# Interface substitutions in a minibinder against CopZ

The target is the copper chaperone CopZ.

Target sequence: MIGIFKTNIRSHQEKQAMIQAITSSFTVASCHVDLDDCDRVLRIGDLQVAENIIIDFVQKQGFLCEVLE

Starting binder sequence: SNEEEIEVEISNVDVEGKIVSFKINGVTHIVSKKELRKFVENLGFVDMELASLVYYNIIRAMKKGAPDEIRIIRYIPPAQ

Computed backbone of the complex, before any changes:
């Protein structure tokens, strides 16, 4: 399924680290962080786990994360 | 010309209550907000990266007022 999350990821270094952490820990078709987005959106192209698993994972990395609604 | 180009044009994104309408490549769709993600996942885009980008742009247009048009262009590699 498509995963779209609001975060507070702010830097290219934080973005790169998060993408590596997610792609290393989960099977996904794509993973992108849009730093120009007002909500710093994390977009995942083929998420195979429940959204709350991603939310908890990102929060453990030290960032805010919630489903973008 | 020898390569196929895929263009996804998203336009006319409008929200009335719980219903979203939008055009994809000139074709109008009307979908409930709660079914929008599943609808986009099932539209038959070449991969889930493209589908996720389409869905994201529809969500943003819903919240910020629609731009006239959003274009996403992908090139399909030649068949082997």
């Amino acid at each position: 399924m498509i995963g779209i999350f609001k975060t507070n990821i702010r830097s290219h270094q934080e973005k790169q680290a998060m993408i590596q952490a997610i792609t290393s820990s989960f099977t996904v078709a794509s993973c992108h962080v849009d730093l120009d987005d007002c909500d710093r959106v994390l977009r995942i192209g083929d998420l195979q786990v429940a959204e709350n698993i991603i939310i908890d994972f990102v929060q453990k990395q030290g960032f805010l994360c919630e489903v973008l609604e | 010309s020898n390569e196929e180009e895929i263009e996804v044009e998203i336009s006319n994104v409008d929200v009335e209550g719980k219903i979203v309408s939008f055009k994809i490549n000139g074709v109008t769709h009307i979908v409930s907000k709660k079914e929008l993600r599943k609808f986009v996942e099932n539209l038959g885009f070449v991969d889930m990266e493209l589908a996720s980008l389409v869905y994201y742009n529809i969500i943003r247009a819903m919240k910020k007022g629609a731009p006239d048009e959003i274009r996403i262009i992908r090139y399909i590699p030649p068949a082997q």

All structures and changes in binding described here are computed predictions, not measurements.

## Binder helix 2 and the surface around target R43

The first mutant is V40L/M48L. Binder V40, in helix 1, has no lasting contact with the target, while M48, in helix 2, rests against target M1, G45 and D46. V40L/M48L weakens predicted binding, so the starting sequence remains the working design. Binder L40 still makes no steady contact, and L48 keeps only target D46. Branched leucine may fit this patch less well than flexible methionine, although an effect of V40L cannot be excluded.

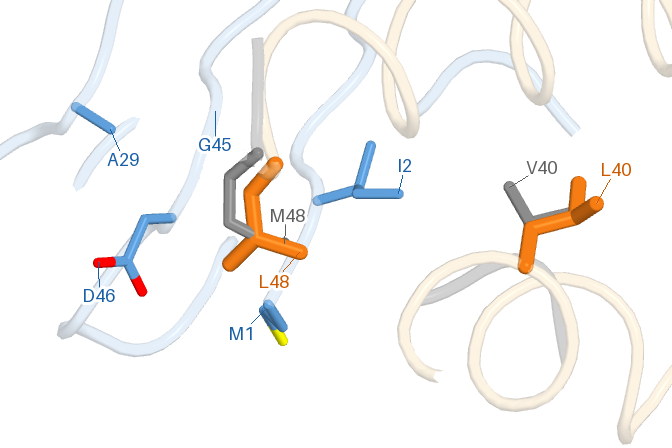
Binder substitutions M48L and V40L near target M1, I2, G45 and D46, with old side chains in gray, new ones in orange and target residues in blue. Here and below, any dashes link polar atoms that lie close in one sampled model; the text goes by what most predictions agree on, which may be fewer bonds.

S52D/L53I/I59M alters helix 2. Binder S52 touches target I2 and R43 and hydrogen-bonds to the latter, binder L53 leans on the same arginine, and binder I59 grazes target L68. Set against the working design, this mutant is predicted to bind far more weakly. Its position on the target is too uncertain to assign contacts. Aspartate might seem a natural partner for arginine, but a charge beside nonpolar target I2 could be costly to bury.

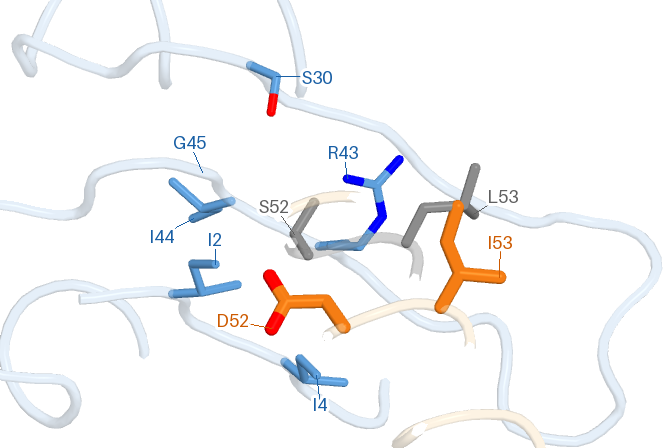
Binder substitutions S52D and L53I with target I2, I4, S30 and R43.

Next comes E49Q/L53I/Y55F. Binder E49 hydrogen-bonds to target S30 and forms a salt bridge with target R43, which binder L53 also touches. Binder Y55 lies against target I2 and I4. In the model, these substitutions likely disfavor complex formation. Binder Q49 still touches target S30 but has neither the hydrogen bond nor the salt bridge, while binder I53 and F55 keep their partners. Elsewhere, binder I59 gains target L68 and binder M48 loses target G45. The missing charge pair is the most plausible cause.

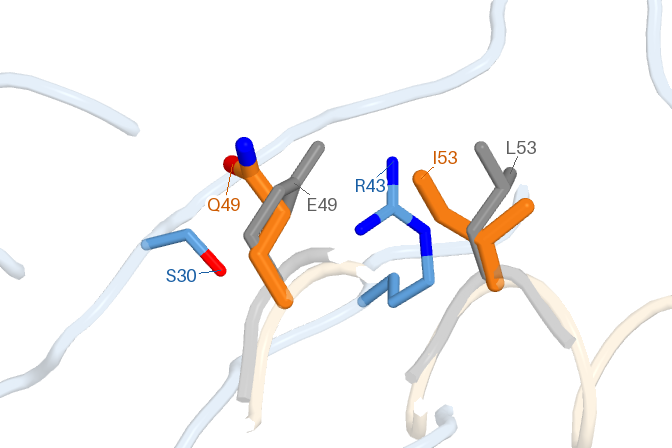
Binder substitutions E49Q and L53I beside target S30 and R43.

E49Q/L53V again replaces the binder glutamate that pairs with target R43 and S30, together with the leucine lying against that arginine. This pair is expected to weaken the complex with the target. No reliable arrangement emerges, but the result fits a preference for negative charge at binder position 49. Both this mutant and the previous one also put a β-branched residue at position 53, which may suit the helix poorly.

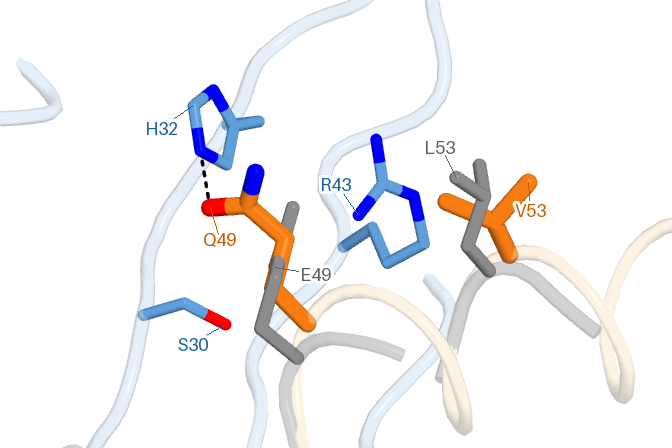
Binder substitutions E49Q and L53V beside target S30, H32 and R43.

## Both helices and the target's N-terminus

R37F/E41F/E49W/Y56I spans both helices. Binder R37 and E41 hydrogen-bond to the backbone of target I2, and the arginine also pairs with target E51. Binder E49 pairs with target R43, while binder Y56 covers target I4 and V41 and hydrogen-bonds to target D37. Predicted recognition of the target is far poorer than in the working design. The new contacts cannot be placed. Trading so many polar interactions for hydrophobic bulk probably contributes, but no single substitution can be blamed.

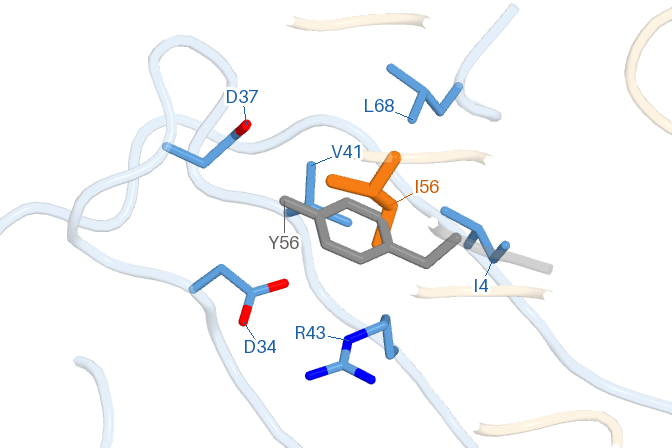
Binder substitution Y56I among target I4, D34, D37, V41 and R43.

E41I/Y55W/Y56N changes binder E41, which touches target M1 and I2, and the two tyrosines that together cover target I2, I4 and V41. When its binding is computed, the mutant holds the target less strongly than the working design. Its bound geometry is unresolved. Small, polar asparagine may cover the hydrophobic patch poorly, or tryptophan may crowd it.

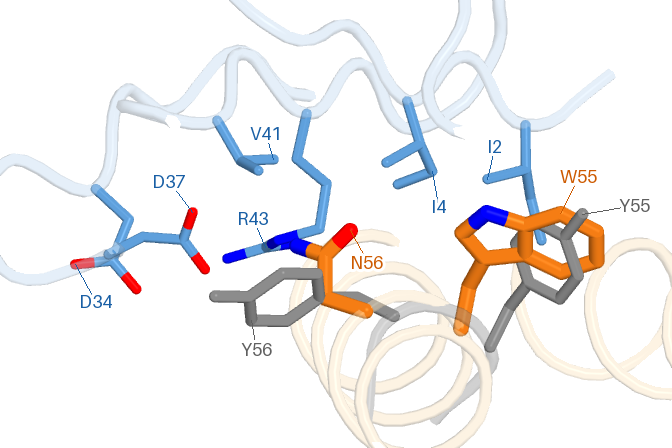
Binder substitutions Y56N and Y55W, with the mutant overlaid on the earlier design's pose, near target I2, I4, D37 and V41.

In E41L/M48T/E49Q/A51I, binder E41 and M48 start in contact with target M1, binder E49 pairs with target R43, and binder A51 just brushes target I2. The combination greatly weakens predicted binding. The model offers no dependable contacts for it. Losing the glutamate's charge at position 49 and shortening the methionine may both matter, as may adding β-branched side chains to helix 2.

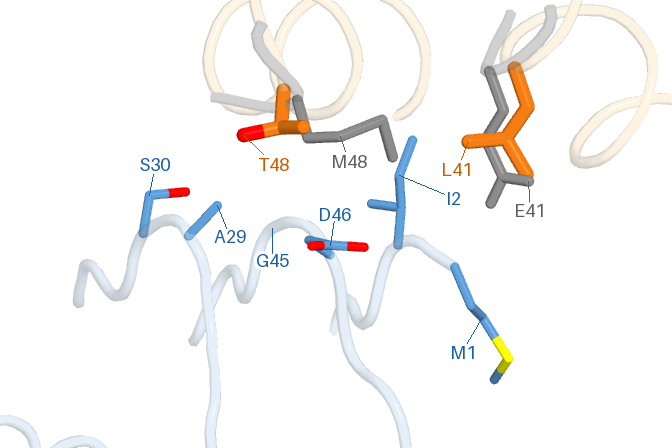
Binder substitutions M48T and E41L near target M1, I2, G45 and D46.

## The target's acidic loop and the rim around target I2

A51F/L53D/R60K/K64Y extends along helix 2. Binder A51 skims target I2, binder L53 rests on target R43, and binder R60 forms salt bridges with target D37 and D39. Binder K64 has no steady partner. Compared with the working design, the mutant is predicted to bind much more weakly. With its placement uncertain, contacts cannot explain the drop. Crowding at position 51 and loss of nonpolar surface at position 53 are both possibilities.

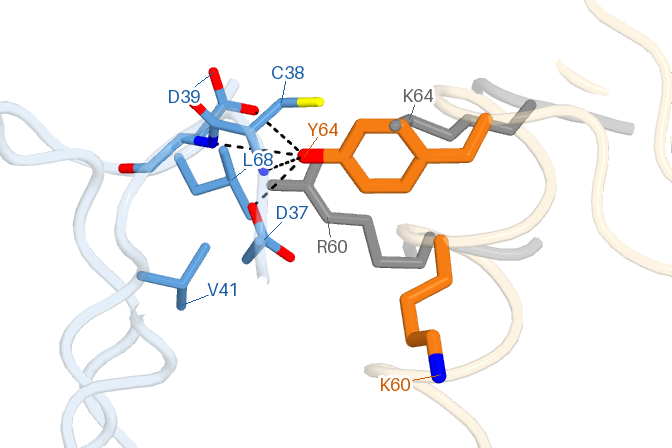
Binder substitutions R60K and K64Y near target D37, C38, D39 and L68.

F39H/R60K/I70T changes the same binder arginine facing target D37 and D39, along with binder F39 in helix 1 and I70 in a strand, neither of which steadily touches the target. The prediction is that this set likely favors complex formation, and it becomes the working design. Binder K60 keeps both salt bridges, while H39 and T70 remain without steady partners. Binder I59 and K63 now settle against target L68, and binder M48 loses target G45. Lysine appears to satisfy the acidic loop, and the added packing may help, but the gain belongs to the set as a whole.

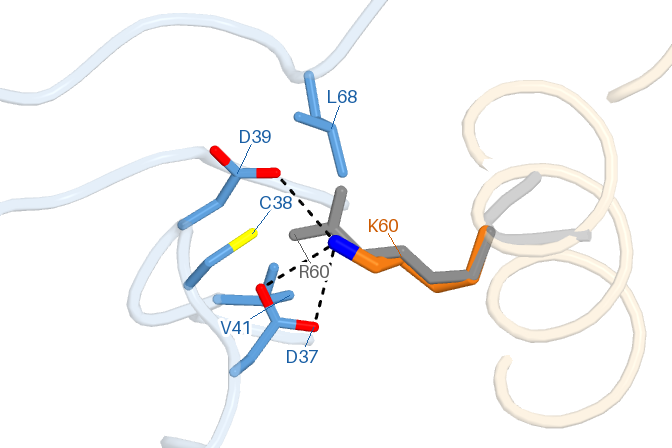
Binder substitution R60K with target D37, D39, V41 and L68.

R37Y/V40A/K60Y/K63N follows. Binder R37 engages target I2 and E51, binder V40 now grazes target I2, and binder K60 pairs with the acidic loop. Binder K63 touches target L68 and hydrogen-bonds to the backbone of target E69. Modelled recognition is far poorer than in the working design, and no trustworthy complex results. Removing three positive charges near acidic target residues is a plausible cause.

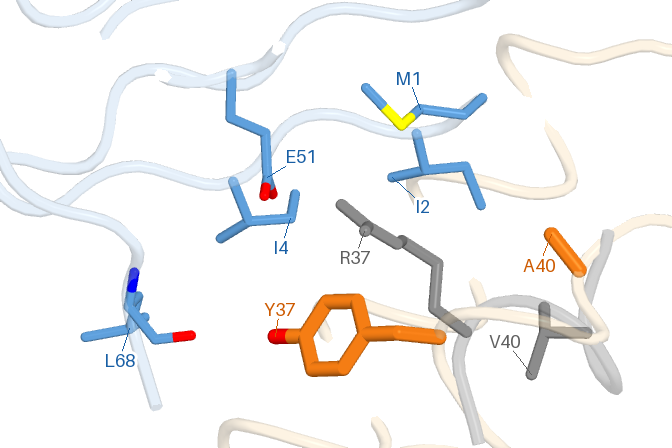
Binder substitutions R37Y and V40A, with the mutant overlaid on the earlier design's pose, near target M1, I2, E51 and L68.

E41D/A51R shortens the binder glutamate that touches target M1 and hydrogen-bonds to the target I2 backbone, and enlarges the alanine at the edge of that isoleucine. Assessed for binding, the mutant is predicted to hold the target far less strongly than the working design. Binder D41 has no steady contact, and R51 only brushes target I2. Binder S52 loses target I2 and binder Y56 loses target I4. New contacts, from binder M48 to target A29 and G45 and from binder Y56 to target D37, apparently do not compensate. Aspartate may be too short, or arginine may disturb the fit around the target's N-terminus.

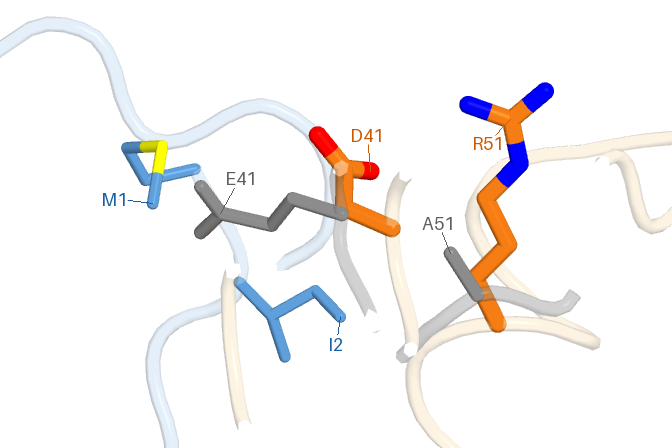
Binder substitutions E41D and A51R beside target M1 and I2.

R37M/M48I/A51F/K60Y replaces the binder residues that form salt bridges to target E51 and the acidic loop, the methionine lying on target M1 and D46, and the alanine near target I2. Together they sharply weaken predicted binding. The new side chains cannot be located reliably. Lost charge pairs may contribute, and this is another poor result with a large residue at binder position 51.

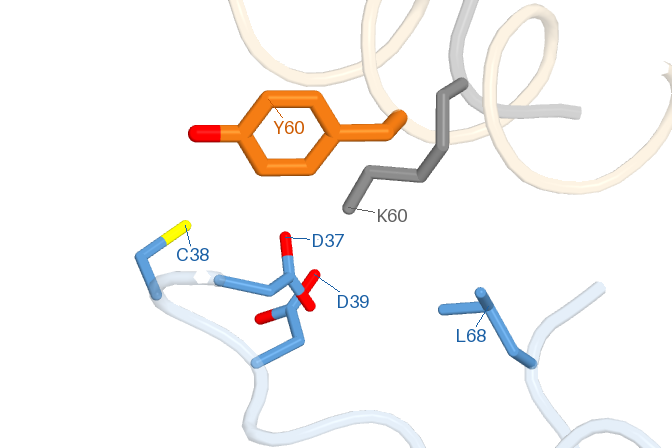
Binder substitution K60Y near target D37, C38, D39 and L68.

## Helix 2 over target I4, V41 and L68

In E49K/Y56V/K60Y, binder E49 starts paired with target R43 and hydrogen-bonded to target S30 and H32. Binder Y56 covers target I4, V41 and R43 and hydrogen-bonds to target D34 and D37, while binder K60 bridges target D37 and D39. Against the working design, the mutant is expected to bind far more weakly. Its docking is uncertain, but lysine at position 49 would plausibly repel target R43, and tyrosine at position 60 cannot form salt bridges.

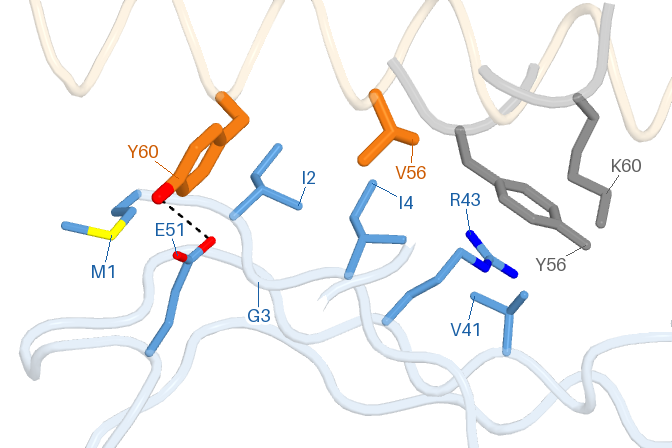
Binder substitutions Y56V and K60Y with target M1, I2, I4, V41 and R43.

Y55V/Y56L replaces both binder tyrosines. The first lies on target I2 and I4, and the second covers target I4, V41 and R43 while hydrogen-bonding to target D34 and D37. By the calculation, this pair likely favors complex formation, and it joins the working design. Binder V55 keeps target I2, and binder L56 keeps the packing partners without the hydrogen bonds.

Neighboring contacts rearrange too. Binder M48 gains target I2, while binder R37 and E41 lose their hydrogen bonds to its backbone. Binder R37 also leaves target E51 and bonds to the backbone of target L68, and binder E41 approaches the like charge of target D46. Smaller nonpolar side chains may seat the helix well enough to outweigh these costs, though the two substitutions are not tested separately.

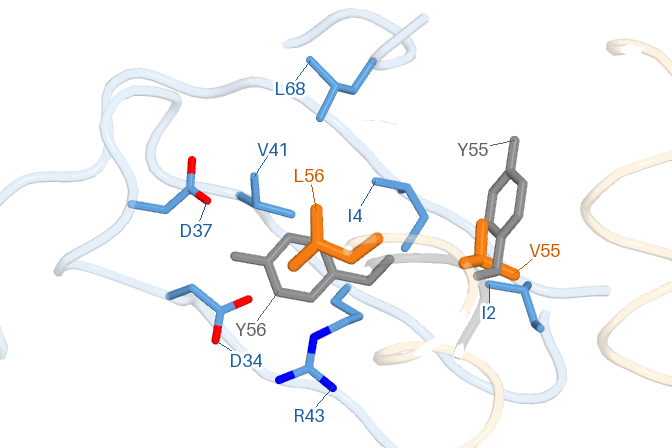
Binder substitutions Y56L and Y55V among target I2, I4, D37, V41 and R43.

S11K/K38E/L56Y restores tyrosine where binder L56 touches target I4, V41 and R43. Binder S11 and K38 have no steady contacts. The set likely leaves modelled complex formation about the same, and it is not carried forward. Binder Y56 regains hydrogen bonds to target D34 and D37 but does not reach target I4, and binder K11 and E38 find no partners. Binder S52 gains target I2 as binder M48 loses target A29. These gains and losses may roughly cancel.

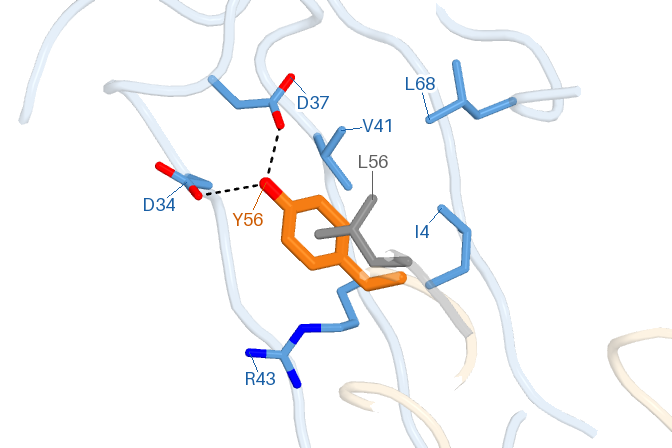
Binder substitution L56Y with target I4, D34, D37, V41 and R43.

L56Y/K63M/R74T/A79P replaces the same leucine over target I4, V41 and R43, plus binder K63, which rests on target L68. Binder R74, in a strand, and A79, in a loop, lack steady contacts. This set is expected to strengthen the complex, and it becomes the working design. Binder Y56 touches target D37, V41 and R43 and hydrogen-bonds to the aspartate, while binder M63 stays on target L68. Again, binder S52 gains target I2 and binder M48 loses target A29. Since the previous L56Y mutant shows no clear gain, the accompanying substitutions probably matter. Methionine may suit the target leucine better than lysine does, although binder T74 and P79, still without contacts, could act indirectly.

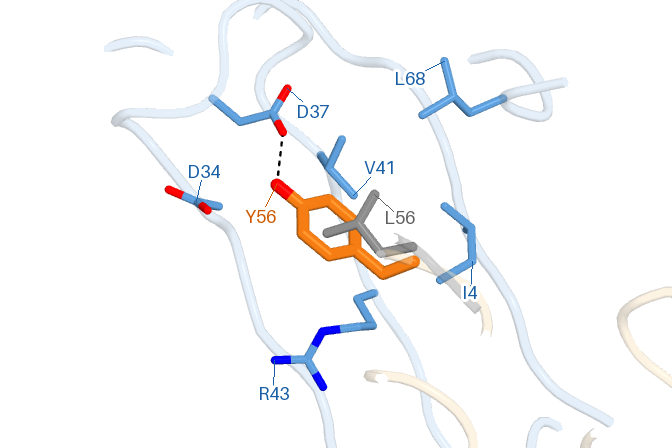
Binder substitution L56Y among target D37, V41, R43 and L68.

## The interface as a whole

The best design carries F39H/Y55V/R60K/K63M/I70T/R74T/A79P, with position 56 back at tyrosine. It is predicted to bind far better than the starting design, and its interface is modelled with confidence.

Final binder sequence: SNEEEIEVEISNVDVEGKIVSFKINGVTHIVSKKELRKHVENLGFVDMELASLVVYNIIKAMMKGAPDETRIITYIPPPQ

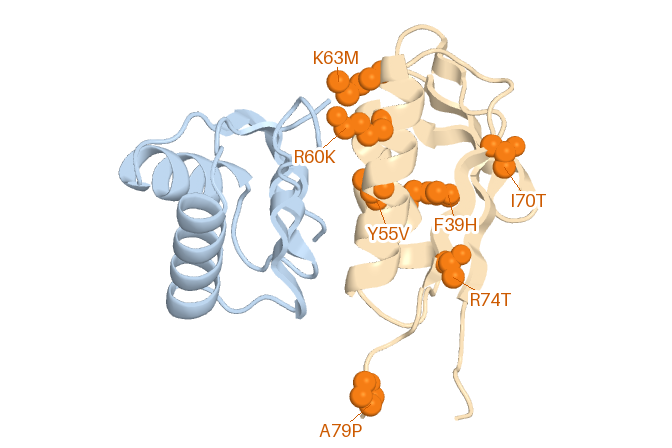
The whole final complex, with the target in pale blue, the binder in pale orange and side chains that differ from the start as orange spheres.

The predictions favor an interface carried mainly by binder helix 2, with charges matched to the target. Glutamate at position 49 meets target R43, S30 and H32, serine 52 and leucine 53 lie against that arginine, and lysine or arginine at position 60 meets target D37 and D39. Nonpolar binder residues cover the hydrophobic patches: M48 and V55 on target I2, I59 on target I4 and L68, and M63 on target L68. Binder position 56 accepts leucine or tyrosine over target V41. From helix 1, binder R37 and E41 reach the target backbone, though their partners vary.

The predictions disfavor mutants that remove the charge at binder position 49 or 60, enlarge A51, shorten E41, replace M48 with a branched residue, or put aspartate at position 52 or 53. Because every mutant combines substitutions, each of these preferences is an inference.